Side-chain swaps in a minibinder against rice leucine-rich repeat protein 1

The target is leucine-rich repeat protein 1 from Oryza sativa subsp. indica.

Target sequence: GANSEGDALSALRRSLRDPGGVLQSWDPTLVNPCTWFHVTCDRDNRVTRLDLGNLNLSGHLVPELGKLDHLQYLELYKNNIQGTIPSELGNLKNLISLDLYKNNISGTIPPTLGKLTSLVFLRLNGNRLTGPIPRELAGISSLKVVDVSSNDLCGTIPTSGPFEHIPLSNFEKNPRLEGPELQGLAVYDTNC

Starting binder sequence: NKEIEKLYEKLISLIENGAPKEAVEKVLDEAVAVVNRLKEEGAEDADEAEDKLGKMLMLATEYVDKLEAQ

Predicted starting complex, target first:
Amino acid sequence: GANSEGDALSALRRSLRDPGGVLQSWDPTLVNPCTWFHVTCDRDNRVTRLDLGNLNLSGHLVPELGKLDHLQYLELYKNNIQGTIPSELGNLKNLISLDLYKNNISGTIPPTLGKLTSLVFLRLNGNRLTGPIPRELAGISSLKVVDVSSNDLCGTIPTSGPFEHIPLSNFEKNPRLEGPELQGLAVYDTNC
Amino acid sequence: NKEIEKLYEKLISLIENGAPKEAVEKVLDEAVAVVNRLKEEGAEDADEAEDKLGKMLMLATEYVDKLEAQ
């Protein structure tokens, strides 16, 4: 039958521009994507890693990425990716590292990322993200590294859970961000 | 950064010696603390140290997964 993860990655390839030809090996006629360069699978041939950092890629992410339910590492940093972060990335229950830093990504940080209960690294710095830092992220007890610096985020910085330990420099260069969330009076600021 | 390099070497040694997952997790926590301090200080090598921490996380995850599959 059809390989749904290969289909999802093919959708991503169609949505990207690849002037360097780094995705040439992504051949959808193969039985699964596990021999594709930059794709790593587990012993059951399920996709666990996408290593696409610093490859001069542009274009847009796709909701189909949310179908890669064994994915642990989504590394797309230092490209020219545009568009928004798909809310479907919140379906990636095994995701450990989400690195989208140093791209041209816009829109808001989806609150659905709070569903990423295995997440340890969330690096979104150096983009054009707007809106608030979702409070749902404070519920991710495994989260150890958050960097959202150099964006256009607004509202208050979460102060509970893992956010107690995130250095303030990882929120810098967001002109409309305010200090720690006010106790009991915090207003989710949608006027960003 | 020499602190993160020392922790990287310690992680490798723990893995090679079959250490329990708690020892590996402790090294990761120490590495996070080093990276956080470098970021707070504005150190030139903070980004490179953070990238190294990411590699450490990947190695530790692979090792712990192998331990739990036994």

Every statement about binding here comes from a prediction, and the structures too are computed rather than measured.

The first variant applies N36F/M58L/D65H to the starting binder, our initial template. N36 hydrogen-bonds to the backbone of target H165 and rests on P167, M58 lies against target R49 and Y73, and D65 grazes target Q72. Predicted binding is greatly reduced. The binder cannot be placed reliably, so no single swap can be blamed.

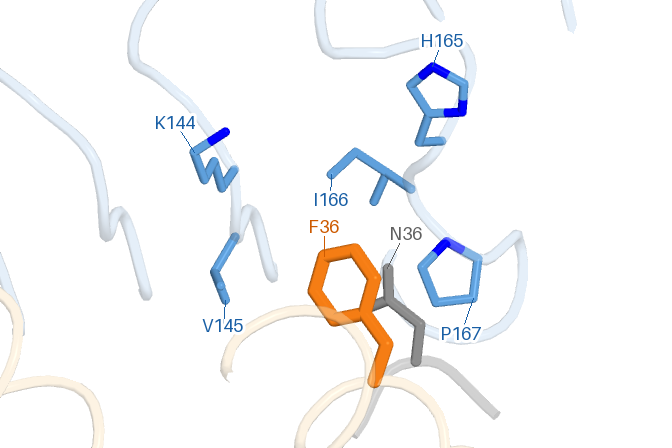
N36F near target H165 and P167, with the old side chain gray, the new one orange and target residues blue. In every panel, a dashed line is a polar contact in that particular model; the text goes by what most predictions agree on, which may be fewer bonds.

K2E reverses a charge in binder helix 1, at a position with no stable target contact. The predicted effect is negative. E2 finds no partner either, and the contacts do not explain why distant interactions, including binder E62's salt bridge to target R49, disappear.

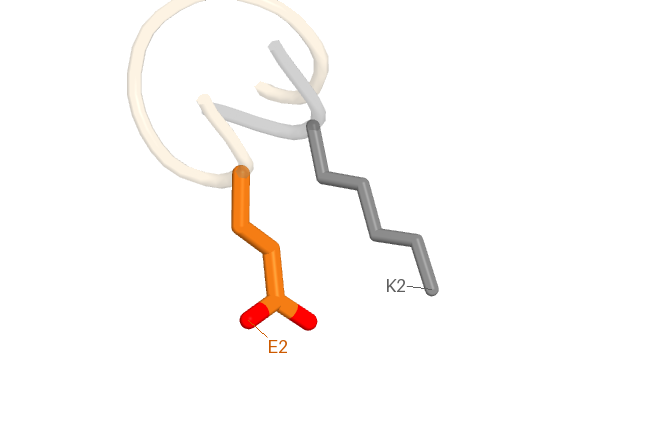
K2E, with no target residue close enough to draw.

E41N/M58Q changes a residue outside the interface and the methionine lying on target R49 and Y73. Predicted binding is reduced. Q58 keeps both neighbors, but binder N36 loses its hydrogen bond and binder D51 its salt bridge to target R123. A polar amide may suit the tyrosine ring less well, though neither swap is tested alone.

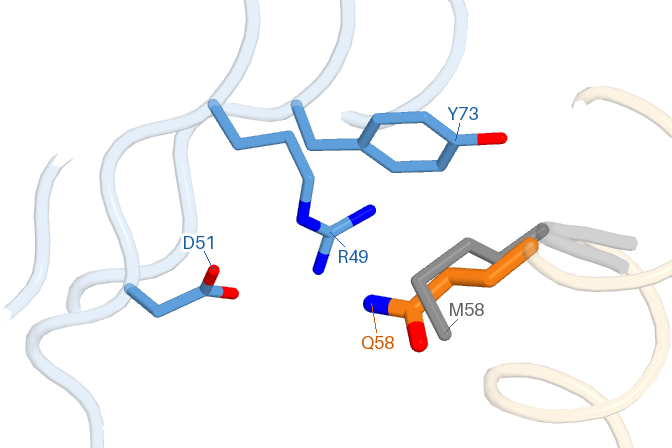
M58Q beside target R49, D51 and Y73.

G54Y puts a ring on helix 3, where glycine only brushes target F121. The predicted effect is strongly positive, and this variant becomes the template. Y54 sits against target Y73, E75 and F121 and hydrogen-bonds to E75. Filling empty space beside two aromatic residues probably outweighs the loss of salt bridges from binder D51 and E62. Replacing glycine may also steady the helix.

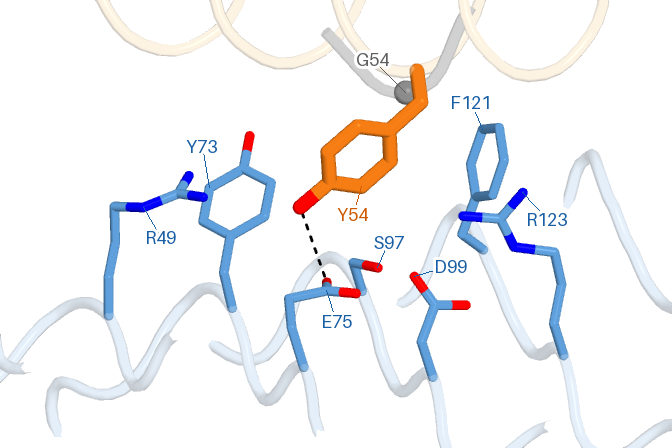
G54Y among target Y73, E75, S97 and F121.

K66E reverses the charge of a helix 3 lysine that has no lasting target partner. Predicted binding is essentially unchanged, so the template stays. E66 is likewise out of contact.

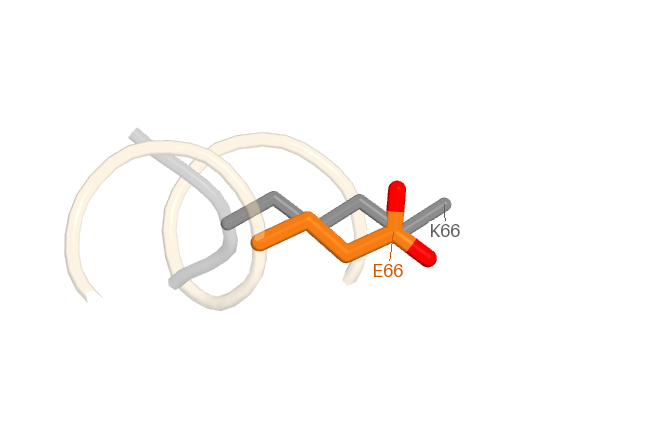
K66E, with no target residue in drawing range.

In L53V/L57Y, both original leucines touch target F121, and L57 also reaches target I96 and V120. The pair has a negative predicted effect. V53 scarcely reaches F121, while Y57 gains a backbone hydrogen bond to target Y73 but loses I96. Either swap could loosen the fit to this hydrophobic patch.

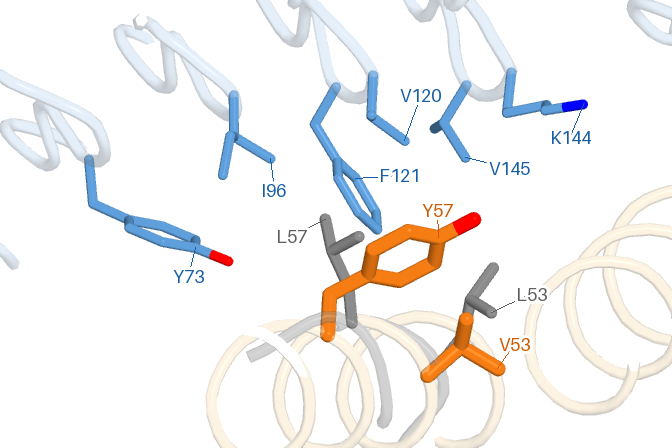
L53V/L57Y facing target I96, V120 and F121.

D65E lengthens an acid that, in the current template, hydrogen-bonds to target Q72. The predicted effect is neutral, and the swap is set aside. E65 makes the same bond, so either length seems adequate.

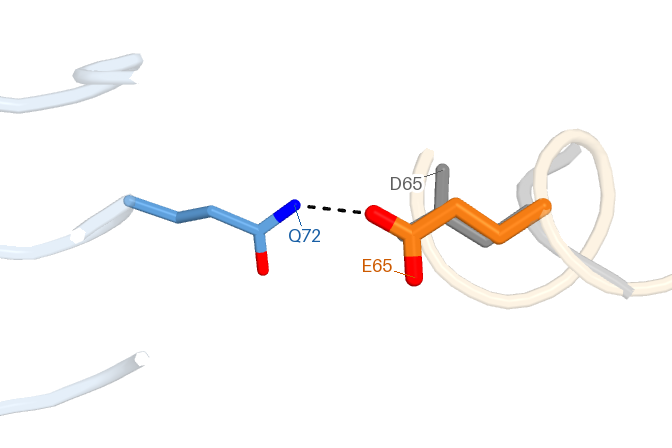
D65E next to target Q72.

L57M replaces the leucine on target I96, V120 and F121 with an unbranched hydrophobic chain. Predicted binding is sharply reduced. Like tyrosine, methionine loses I96, and binder N36's hydrogen bond goes too. Leucine's branched shape, beyond its hydrophobicity, probably lets it span the patch.

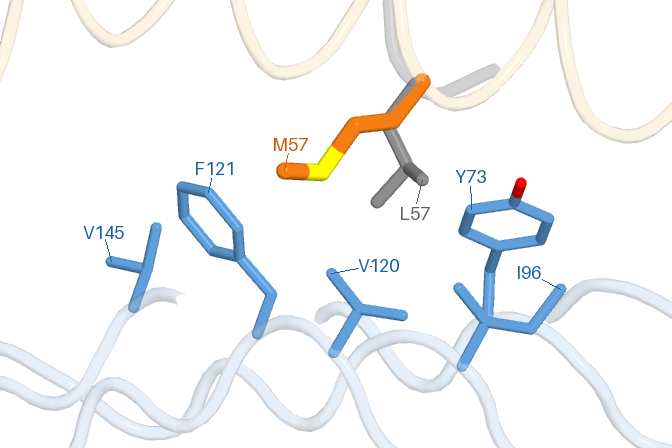
L57M with target I96, V120 and F121.

E9N/Y54F/D65E alters a noncontacting glutamate, the tyrosine bonded to target E75, and the aspartate bonded to target Q72. Predicted binding is slightly improved, and all three swaps enter the template. F54 keeps the ring's packing and adds target S97, E65 retains Q72, and N9 stays off the target. The tyrosine hydroxyl appears dispensable, although the gain cannot be assigned to one swap.

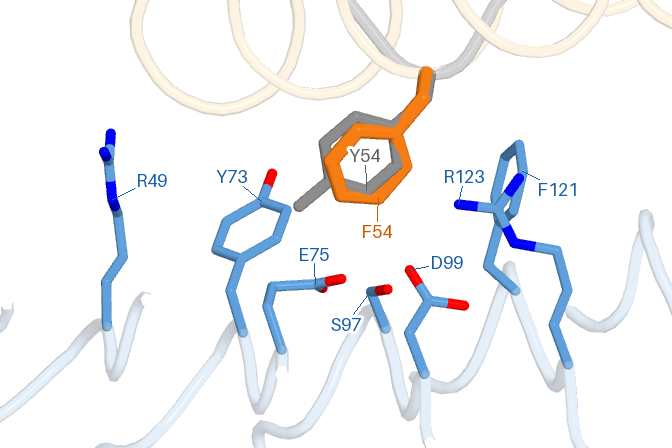
Y54F among target Y73, E75, S97 and F121.

T61S removes a methyl group from a threonine that hydrogen-bonds to target Y73 and leans on I96. Predicted binding is about unchanged, and T61 stays. Serine only skims both partners, suggesting that these contacts contribute little.

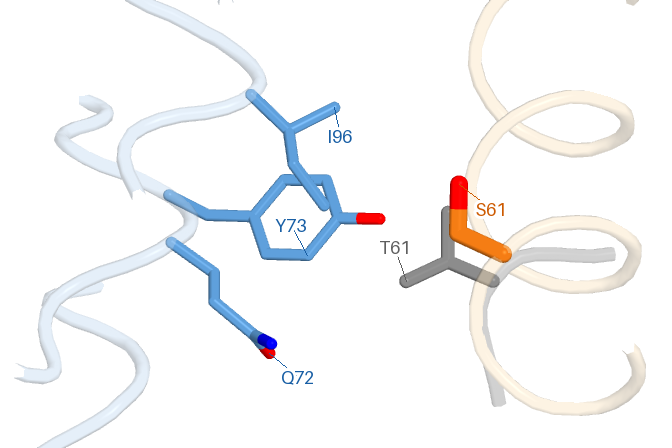
T61S near target Q72, Y73 and I96.

F54A removes the ring lying against target Y73, E75, S97 and F121. The predicted effect is strongly negative. Alanine reaches only F121, supporting the idea that filling this space matters.

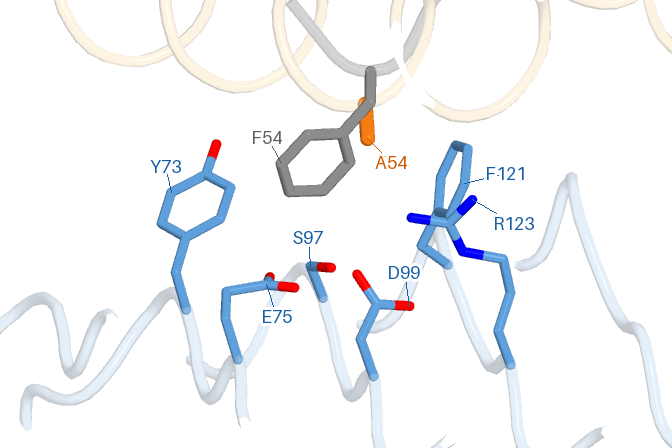
F54A opposite target Y73, E75, S97 and F121.

A60K/K66E changes two helix 3 residues, neither in steady contact with the target. A slightly positive predicted effect carries both into the template. The new side chains remain unengaged, though binder T61 now nestles against target Y73. Any benefit is presumably indirect, and its source is unclear.

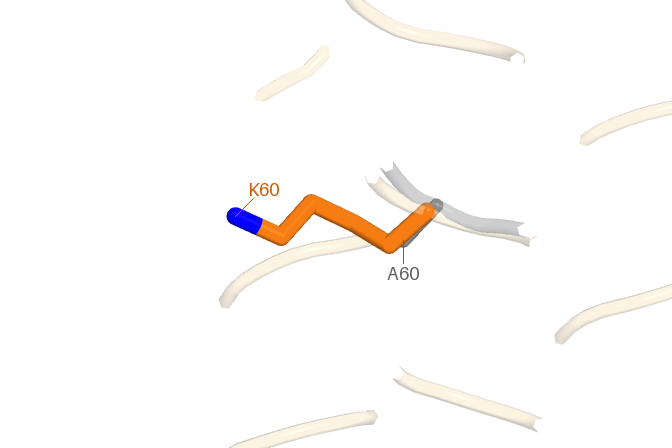
A60K, with no target residue near enough to show.

E50A/F54A/A69E replaces a glutamate salt-bridged to target R123 but close to the like-charged D147, the ring at 54, and an alanine grazing target R43. Predicted binding is much reduced. A50 still touches R123 and E69 forms a salt bridge with R43, but A54 keeps only target F121, and binder N36 loses its hydrogen bond. Given the single swap earlier, the missing ring is a likely contributor.

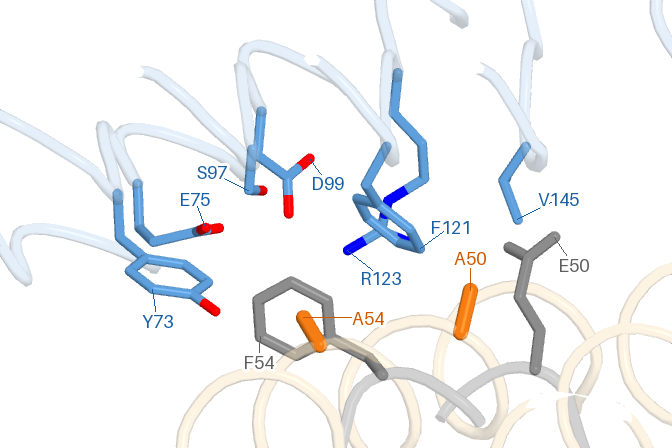
F54A and E50A near target Y73, F121 and R123.

E65T shortens the residue hydrogen-bonded to target Q72. This leaves predicted binding about unchanged, and the template keeps E65. Threonine hardly reaches Q72, so that bond looks optional.

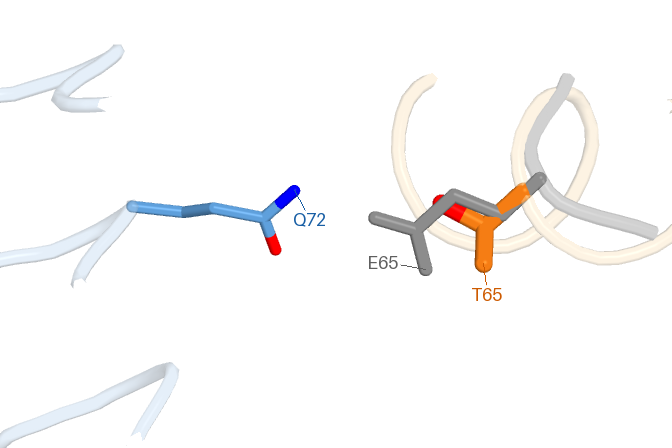
E65T beside target Q72.

F54A is now made alone on the updated template, again taking the ring away from target Y73, E75, S97 and F121. Predicted binding is reduced, though less steeply than before. Only the F121 contact survives, and new contacts elsewhere, such as binder K39 against target N170, apparently cannot compensate.

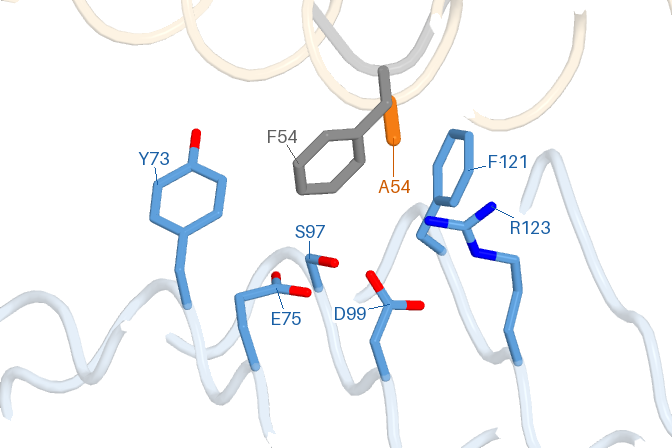
F54A with target Y73, E75, S97 and F121.

V32N/N36H/F54W changes the valine on target K144, the asparagine on target H165 and P167, and the phenylalanine by target Y73 and F121. The predicted effect is large and negative. No trustworthy bound arrangement emerges. Tryptophan might be too bulky, but the two helix 2 swaps could equally be responsible.

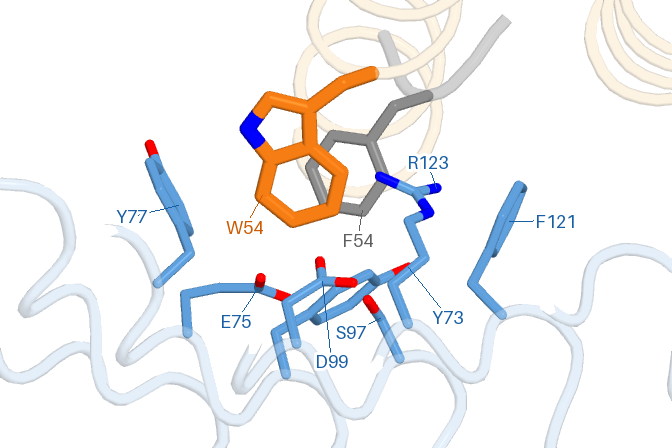
F54W among target Y73, E75, Y77 and F121.

A19E/N36Q/F54A alters a noncontacting loop alanine, the asparagine bonded to target H165, and the ring at 54. Predicted binding is heavily reduced. Q36 keeps target P167 but misses the backbone bond, A54 touches only target F121, and binder D29 loses its salt bridge to target K144. Glutamine may be too long for that bond, but its cost cannot be separated from the ring's removal.

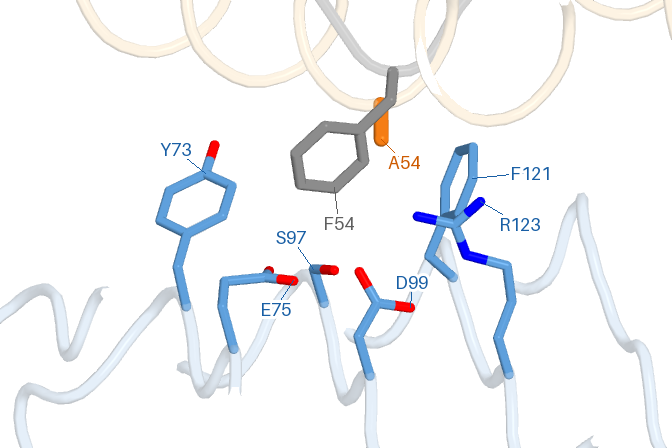
F54A facing target Y73, E75, S97 and F121.

E65L puts a hydrophobic side chain where glutamate hydrogen-bonds to target Q72. The predicted effect is negative. Leucine makes only glancing contact with Q72. Since threonine gives up the same bond without penalty, the likelier problem is a nonpolar group in a polar setting.

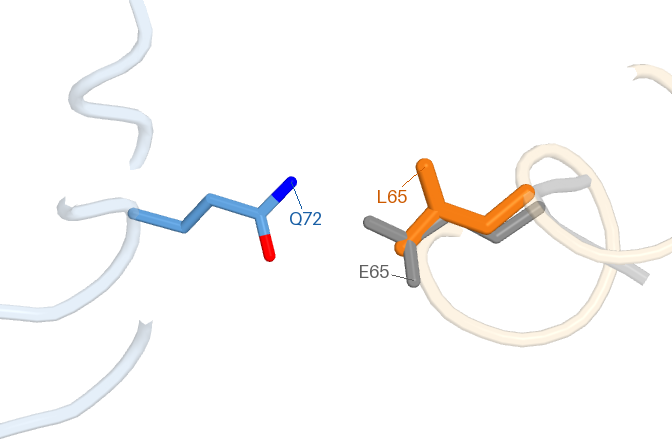
E65L next to target Q72.

The best design overall carries E9N/G54F/A60K/D65E/K66E, and its predicted binding is greatly improved over the start.

Final binder sequence: NKEIEKLYNKLISLIENGAPKEAVEKVLDEAVAVVNRLKEEGAEDADEAEDKLFKMLMLKTEYVEELEAQ

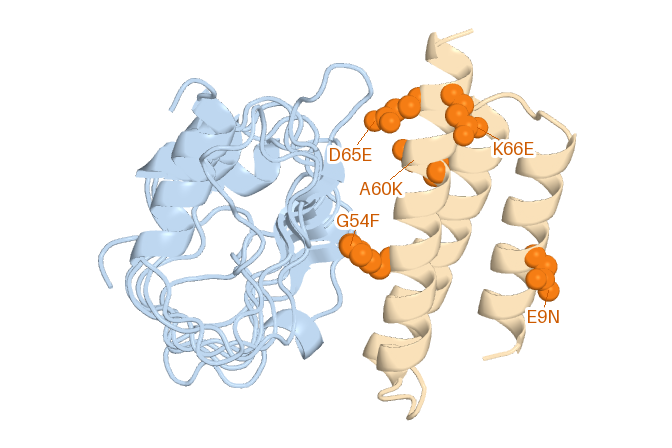
The final complex, with the target pale blue, the binder pale orange and side chains that differ from the start as orange spheres.

Above all, the predictions favor a binder whose helix 3 covers the target surface around Y73, I96, V120 and F121. Binder position 54 does best with phenylalanine or tyrosine, and position 57 with leucine. Binder L53 and M58 flank these, though their replacements are tested only in combination. Position 61 accepts threonine or serine, and position 65 accepts the polar aspartate, glutamate or threonine.

Around this core, the favored design keeps binder D29 and V32 on target K144, binder N36 on target H165 and P167, and salt bridges from binder K39 and E50 to target D147 and R123, respectively. None is tested alone, but N36's hydrogen bond vanishes in several poorer variants, so asparagine seems worth keeping. The predictions argue against a tiny residue at 54, methionine at 57 and leucine at 65, and against assuming that a charge swap outside the interface is harmless.